Interviewer: The target is a PadR family transcriptional regulator from Xanthomonadales: MMSHEDNSLGAARRSQLLKGLAELAVLSAMRDGPQYGLSIVDRLKQEAGLDVAEGSIYPLLHRLEKAGSVRAEWLLVDGERPRKYYELTDSGRSDLAAVTNEWSRISRSLTEFLQRRVRHDAK

The starting minibinder is: SSEELREEFLEYIIDSFPSLFEAFLRHEARKARRGEPPESPREAARQFFRWFRDFLREHLELLEELEAE

Modelled complex:
């Protein structure tokens, strides 16, 4: 099996790839309605197999809110902790569709490129 | 970077103060529309700062977890 150095390098490589996908995944998690930050983390793990730290979610959600892709609302109930829900704006739904389409094109093109390089014979 | 993530987290925390305050004002307005007597200004302020304290405590714990990695 892989050495310790190979495992560390593989984990670092996976982490870098996932950084590029986190925004798409987070937007997708809100497709069906409002979500807590923790609910988004749970959905990413269970539905997409992505382990994203809860603390990493909030800066991303804040950036998306500032960009107008999501909005947040507070749920305040006397005697309870404050909770913040996030949901897609109309602009965020358009962003999700656009990024999903770009991802499909990029992933298809990249897979073809990688398979062409893998199939050439060694000389 | 770690420092860049920390700065973004702090911006999120800081920006949450005015948004929570606006939500608090709407919460008080809803109570008034239901005919509930308003809290004294002192009691209302304590409630708001209790909510913000709870928010801070939770999110500072998350920041500590990120920095430990």
């Amino acid at each position: 099996m892989m050495s310790h150095e190979d495992n560390s390098l593989g984990a670092a490589r996976r982490s870098q790839l996932l950084k590029g996908l986190a925004e798409l995944a987070v937007l997708s998690a809100m497709r069906d309605g409002p979500q807590y930050g923790l609910s988004i983390v749970d959905r990413l793990k269970q539905e997409a197999g992505l382990d994203v730290a809860e603390g990493s979610i909030y800066p991303l959600l804040h950036r998306l809110e500032k960009a107008g892709s999501v909005r947040a609302e507070w749920l305040l109930v006397d005697g309870e902790r404050p909770r913040k829900y996030y949901e897609l704006t109309d602009s965020g739904r358009s962003d999700l569709a656009a990024v999903t389409n770009e991802w499909s094109r990029i992933s298809r093109s990249l897979t073809e490129f990688l398979q062409r390089r893998v199939r050439h014979d060694a000389k | 970077s770690s420092e860049e993530l920390r700065e973004e987290f702090l911006e999120y925390i800081i920006d949450s103060f005015p948004s929570l305050f606006e939500a608090f004002l709407r919460h008080e307005a809803r109570k008034a529309r239901r005919g509930e007597p308003p809290e004294s200004p002192r009691e209302a302020a304590r409630q708001f700062f209790r909510w913000f304290r709870d928010f801070l405590r939770e999110h500072l714990e998350l920041l500590e977890e990120l920095e430990a990695e």

Designer: The structures and binding effects here are model predictions, so experiments might show something different.

Interviewer: What is the expected binding outcome of the first trial, Y12E with H27K?

Designer: Probably diminished binding. Binder Glu12 still meets target Tyr58 and His62, but has no aromatic ring to lay against theirs. Binder His27 touches target Leu76 and hydrogen-bonds to Asp78, whereas lysine bonds only to Leu76's backbone. Either mutation could be responsible, and the starting design remains the baseline.

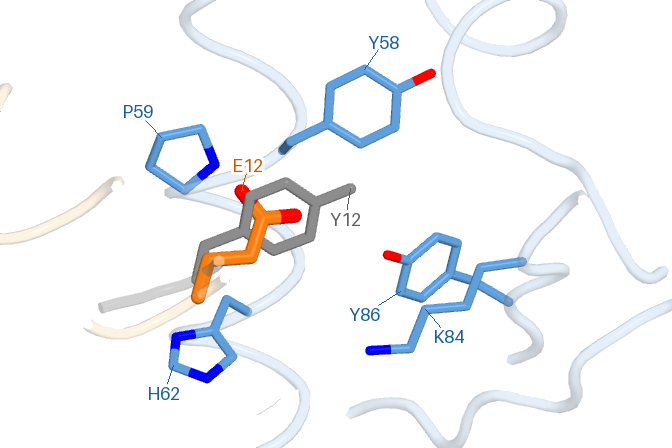
Y12E near target Tyr58 and His62, with the old side chain gray, the new one orange and target residues blue. Dashes in these pictures mark polar contacts in a single prediction; the description keeps to bonds found in a majority of the models.

Interviewer: Is binding lost with F9N, S16Y, H27Y and W51M?

Designer: Yes, predicted binding declines sharply. The pose shifts, and methionine at binder position 51 loses tryptophan's contact with target Leu76 and its bond to Glu80's backbone. Binder Tyr16 gains packing against target Trp74 and Lys84, apparently too little to compensate.

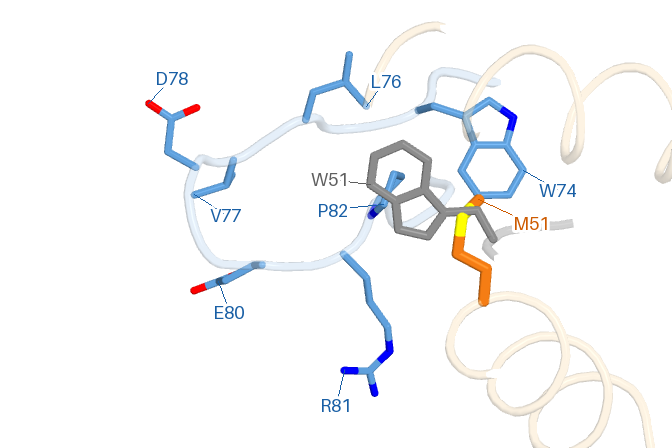
W51M beside target Trp74, Leu76, Glu80 and Pro82.

Interviewer: Would you expect L5I, E8A, H27L and F55N to loosen the binder's hold?

Designer: Yes, I'd expect it to loosen greatly. Binder Ala8 cannot keep the salt bridge to target Arg63, and binder Ile5 and Leu27 only graze the target. Binder Asn55 still meets target Trp74, though a small amide probably covers that ring less well than phenylalanine.

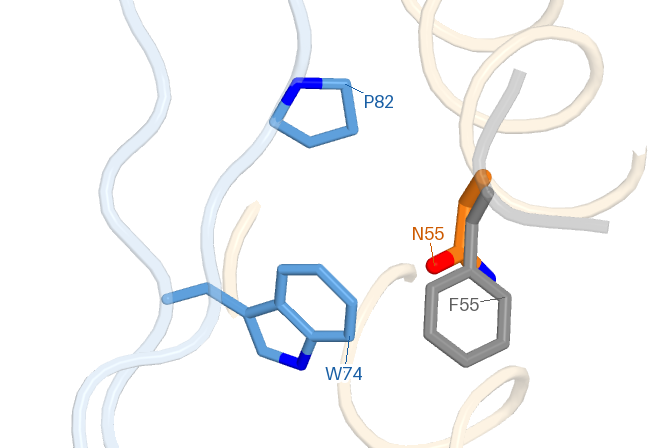
F55N beside target Trp74 and Pro82.

Interviewer: What outcome is expected from A23M, W51F, F55L and H59F?

Designer: Probably much weaker binding. Binder Met23 reaches more of the target than alanine, but Phe51 has no donor for the hydrogen bond to target Glu80's backbone. Smaller side chains at binder positions 51 and 55 may also fit less snugly.

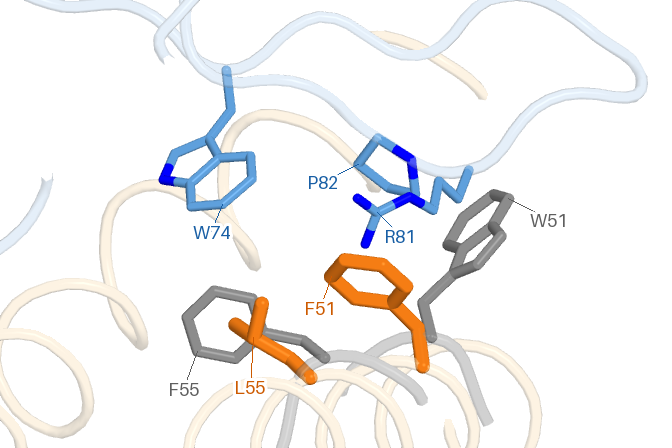
W51F and F55L near target Trp74 and Pro82, with the old binder overlaid on the new pose.

Interviewer: Is binding lost with E8Q, F9L, S19T and W51Y?

Designer: No, it's predicted to improve, and this becomes the baseline. Binder Tyr51 keeps a ring against target Leu76 and Pro82, bonding to the backbone of Val77 instead of Glu80. Binder Gln8 and Leu9 rest on target Pro59, giving up the Arg63 bridge, while binder Thr19 preserves the bond to target Trp74. Binder Tyr12 also gains a hydrogen bond to target Tyr86. No single mutation can take the credit.

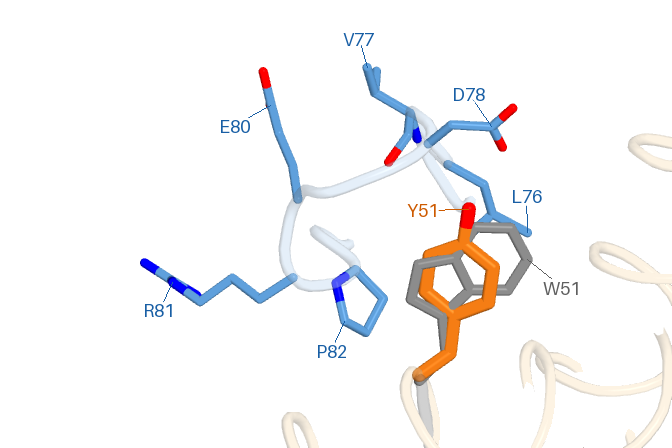
W51Y among target Leu76, Val77, Glu80 and Pro82.

Interviewer: Would you expect Q8E, Y12Q, L25K and F52R to loosen the hold?

Designer: Yes, the modelled hold loosens. The bridge to target Arg63 returns, but binder Gln12 loses the bond to target Tyr86. Binder positions 25 and 52 make no lasting target contact, so charges replacing those hydrophobic residues may disturb the binder's own packing.

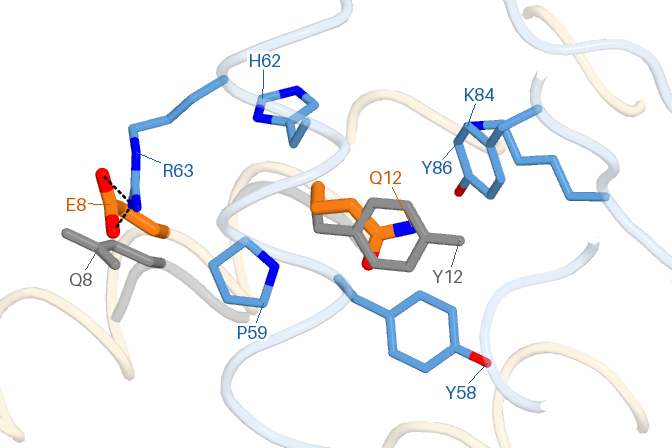
Y12Q and Q8E near target Tyr58, His62, Arg63 and Tyr86.

Interviewer: What should L20Y, F24N, H27S and D54T do to binding?

Designer: Probably diminish it severely. In the baseline, binder Leu20, His27 and Asp54 touch target Trp74, Leu76 and Arg81, respectively. The variant cannot be placed reliably, so there are no new contacts to interpret.

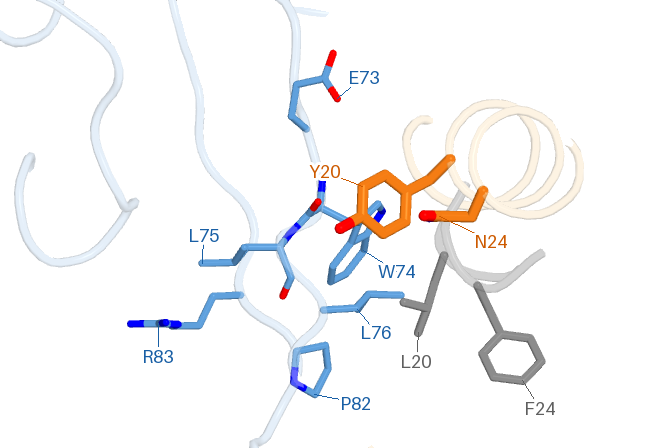
L20Y and F24N near target Trp74 and Leu76, with the variant overlaid on the baseline pose.

Interviewer: Is binding lost with L5A, Q47E, F49R and Y51W?

Designer: Yes, computed binding falls steeply. Binder Ala5 loses leucine's packing against target Ser56 and Pro59, and binder Glu47 brings a negative charge near target Asp78. Both plausibly hurt. Binder Trp51 moves its hydrogen bond back to target Glu80's backbone.

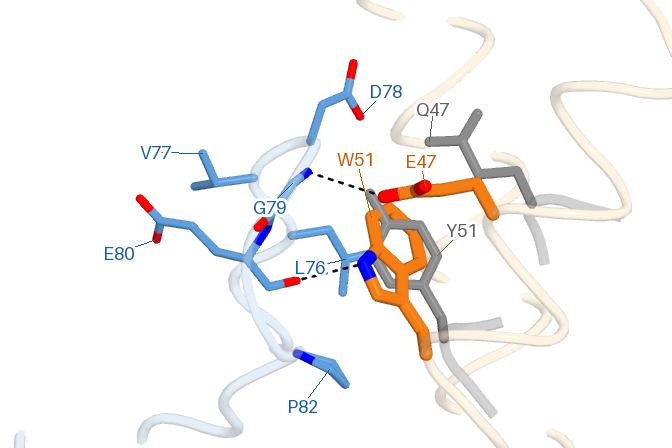
Y51W and Q47E near target Val77, Asp78, Gly79 and Glu80.

Interviewer: Would you expect L5V with E58K to loosen the hold?

Designer: Yes, it's predicted to loosen. The shorter binder Val5 keeps target Ser56 but loses Pro59. Binder position 58 trades a salt bridge with target Arg81 for one with target Glu54, and binder Tyr51 loses its backbone bond. The new bridge apparently cannot offset those losses.

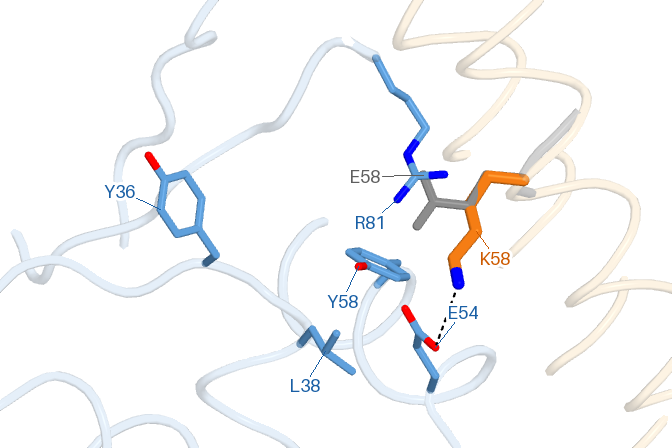
E58K near target Glu54, Tyr58 and Arg81.

Interviewer: What is the expected outcome of Q8E with D54E?

Designer: Probably unchanged binding, so the baseline stays. Binder Glu8 restores the bridge to target Arg63, and the longer acid at binder position 54 still leans on target Arg81. That suggests the bridge adds little, perhaps because water competes for the charges.

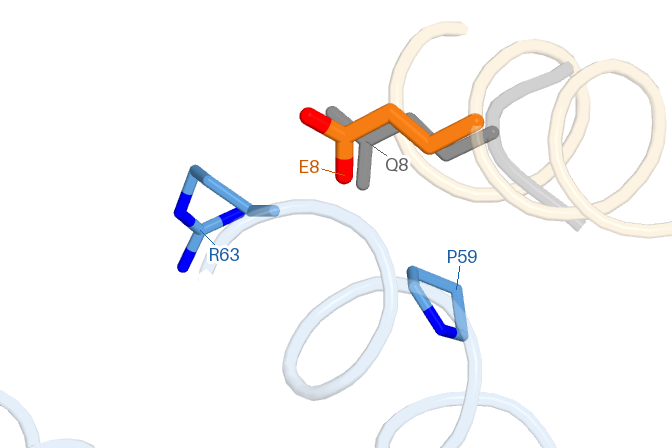
Q8E beside target Pro59 and Arg63.

Interviewer: Is binding lost with L9F, L20R, K31R and L62A?

Designer: Yes, a large decline is predicted. No trustworthy arrangement emerges, so I can only infer a cause: binder Leu20 on target Trp74 becomes charged, and binder Leu62, against target Glu54, Gly55 and Tyr58, loses most of its side chain.

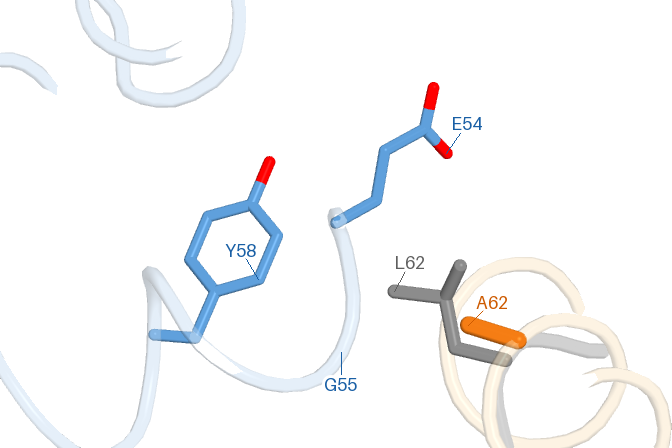
L62A near target Glu54, Gly55 and Tyr58, with the variant overlaid on the baseline pose.

Interviewer: Would you expect S16D with L62A to loosen the hold?

Designer: Yes, I'd expect a much looser hold. Binder Asp16 replaces serine's hydrogen bond to target Lys84 with a salt bridge, but binder Ala62 no longer reaches target Gly55 or Tyr58. Lost packing is a likely cause, though confining a charged aspartate could also cost something.

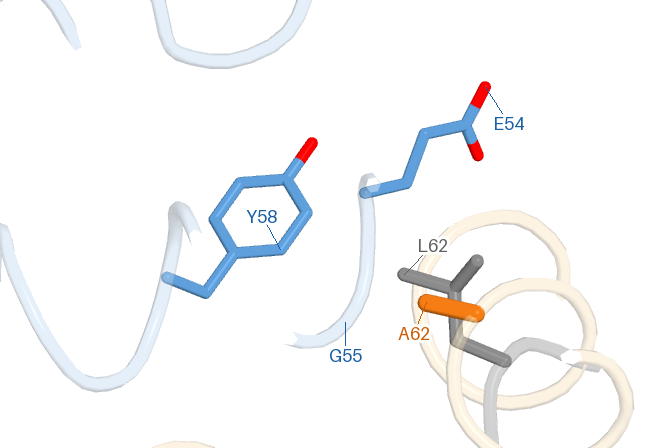
L62A beside target Glu54, Gly55 and Tyr58.

Interviewer: What outcome do you expect from L5F, T19I, L20A and D54S?

Designer: Probably far weaker binding. The binder's placement is uncertain, but its Ile19 lacks the hydroxyl that bonds to target Trp74, and its Ala20 offers that ring less surface than leucine does.

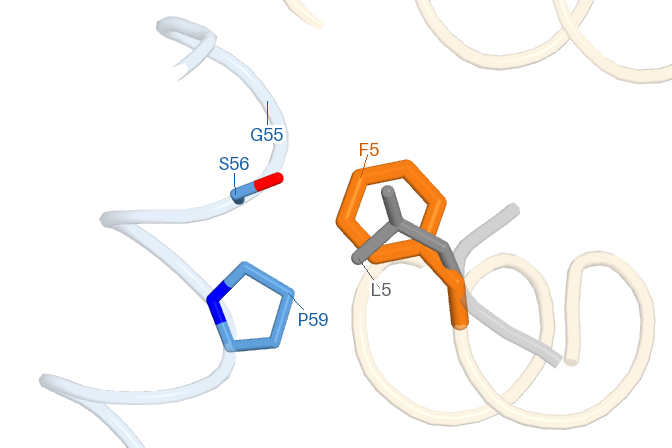
L5F near target Gly55, Ser56 and Pro59.

Interviewer: Is binding lost with F17L and H59M?

Designer: No, a gain is predicted, and both mutations join the baseline. Binder Met59 lies against target Tyr58, as histidine does, and its flexible, nonpolar chain may fit the ring better. Binder position 17 has no persistent target contact either way, so the contacts don't settle which mutation helps.

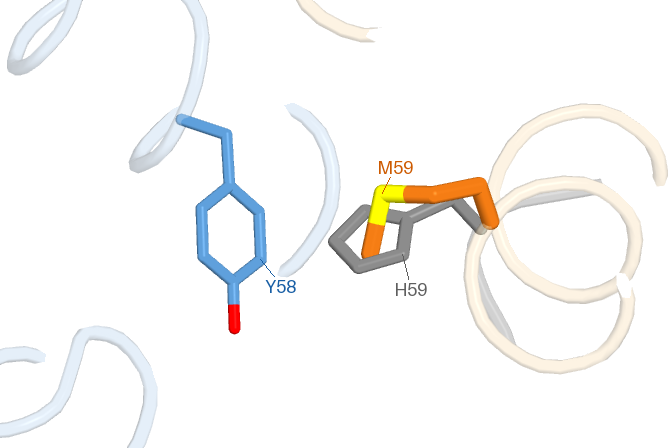
H59M beside target Tyr58.

Interviewer: Would you expect Y12D, S16E, H27I and D54Y to loosen the hold?

Designer: Yes, the predicted hold loosens drastically. There is no dependable structure to read, but the binder gives up Tyr12's ring and the His27 side chain that bonds to target Asp78, which may undo separate anchors at once.

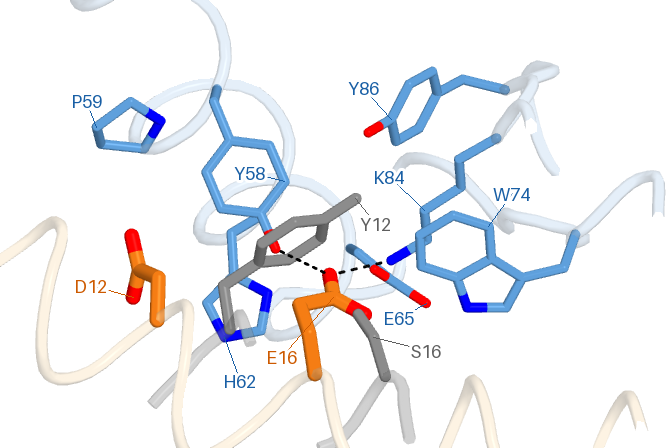
S16E and Y12D near target Tyr58, His62, Lys84 and Tyr86.

Interviewer: What is the expected outcome of Y12Q with H27V?

Designer: Probably greatly diminished binding. Binder Gln12 bonds to target Tyr58's backbone but loses Tyr86, while binder Val27 keeps target Leu76 but loses Asp78. Binder Met59 also parts from target Tyr58. Both mutated positions seem to prefer rings that can pack and hydrogen-bond together.

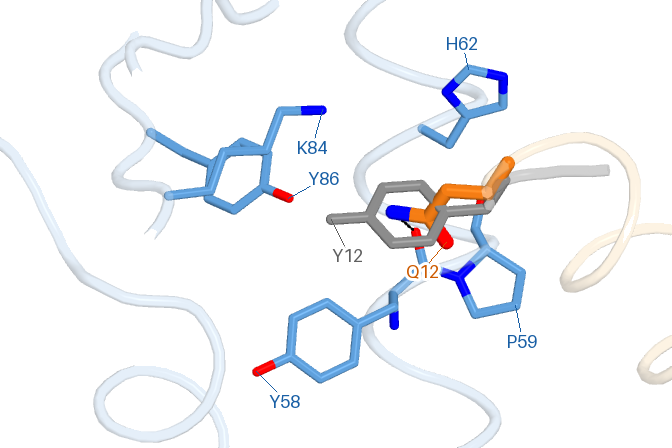
Y12Q among target Tyr58, His62 and Tyr86.

Interviewer: Is binding lost with L9A, L20F, E58Q and L62R?

Designer: Yes, modelled binding drops heavily. The binder leucines that meet target Pro59, Trp74 and Tyr58 become smaller, bulkier and charged, respectively. That may spoil the fit, though the resulting complex is too uncertain to confirm it.

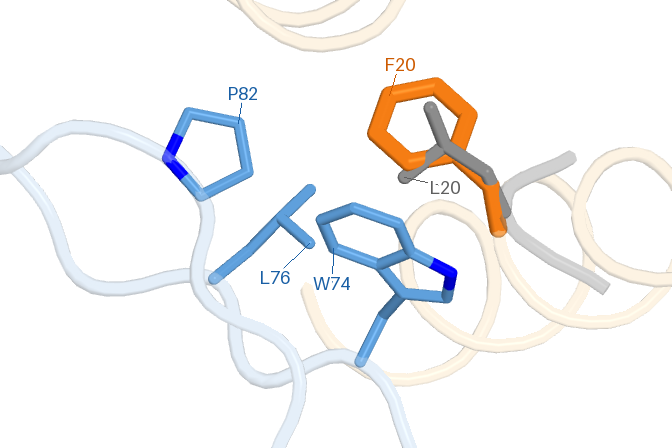
L20F near target Trp74, Leu76 and Pro82.

Interviewer: Would you expect E11D with L20T to loosen the hold?

Designer: Yes, it's expected to loosen a great deal. The shorter binder Asp11 loses the salt bridge to target Lys66. Binder Thr20 still touches target Trp74 but is smaller and more polar than leucine. Binder Phe52 now reaches that patch, apparently without making up for the losses, which include a salt bridge to target Asp78 and the bond to Val77.

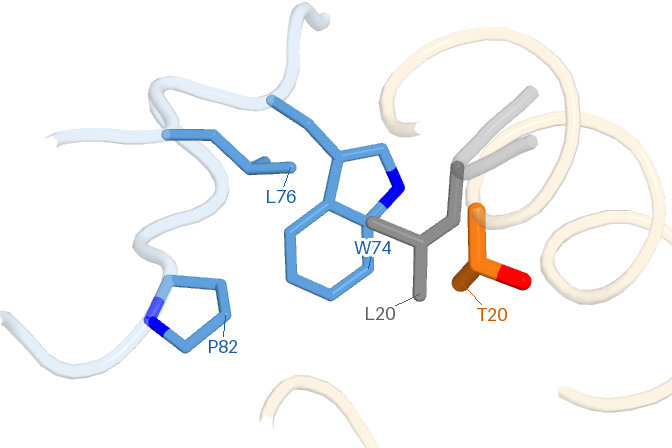
L20T beside target Trp74, Leu76 and Pro82.

Interviewer: Which design comes out best overall?

Designer: The strongest predicted binder carries E8Q, F9L, F17L, S19T, W51Y and H59M: SSEELREQLLEYIIDSLPTLFEAFLRHEARKARRGEPPESPREAARQFFRYFRDFLREMLELLEELEAE

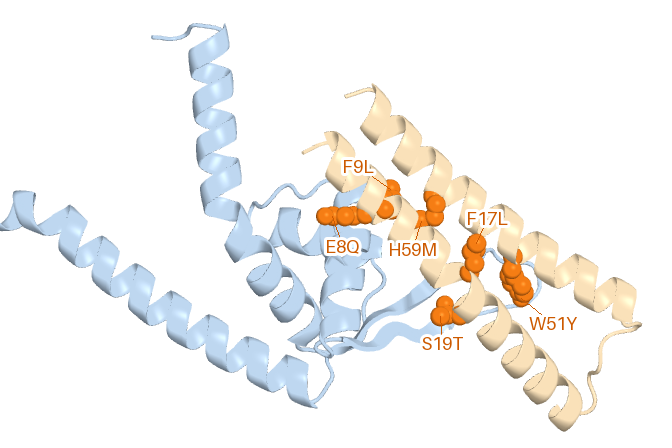
The final complex, with the target pale blue, the binder pale orange and side chains that differ from the start as orange spheres.

Interviewer: What does this target want from a binder?

Designer: The mutations come in groups, so individual preferences are inferences. The predictions favor nonpolar side chains with enough reach to cover the target's helix: binder Leu5 and Leu9 on target Pro59, and binder Met59 and Leu62 on target Tyr58. Around target Trp74, they favor binder Leu20 and Phe55, with a small hydroxyl side chain at position 19.

They also favor rings that hydrogen-bond, namely binder Tyr12 toward target Tyr86, and binder His27 and Tyr51 along the target loop from Leu76 to Pro82. Binder position 11 appears to need glutamate's length to reach target Lys66.

They argue against shortening binder Leu5 or Leu62, replacing Leu20, stripping those rings, or adding an acid near target Asp78. A new salt bridge seems a poor trade for lost packing.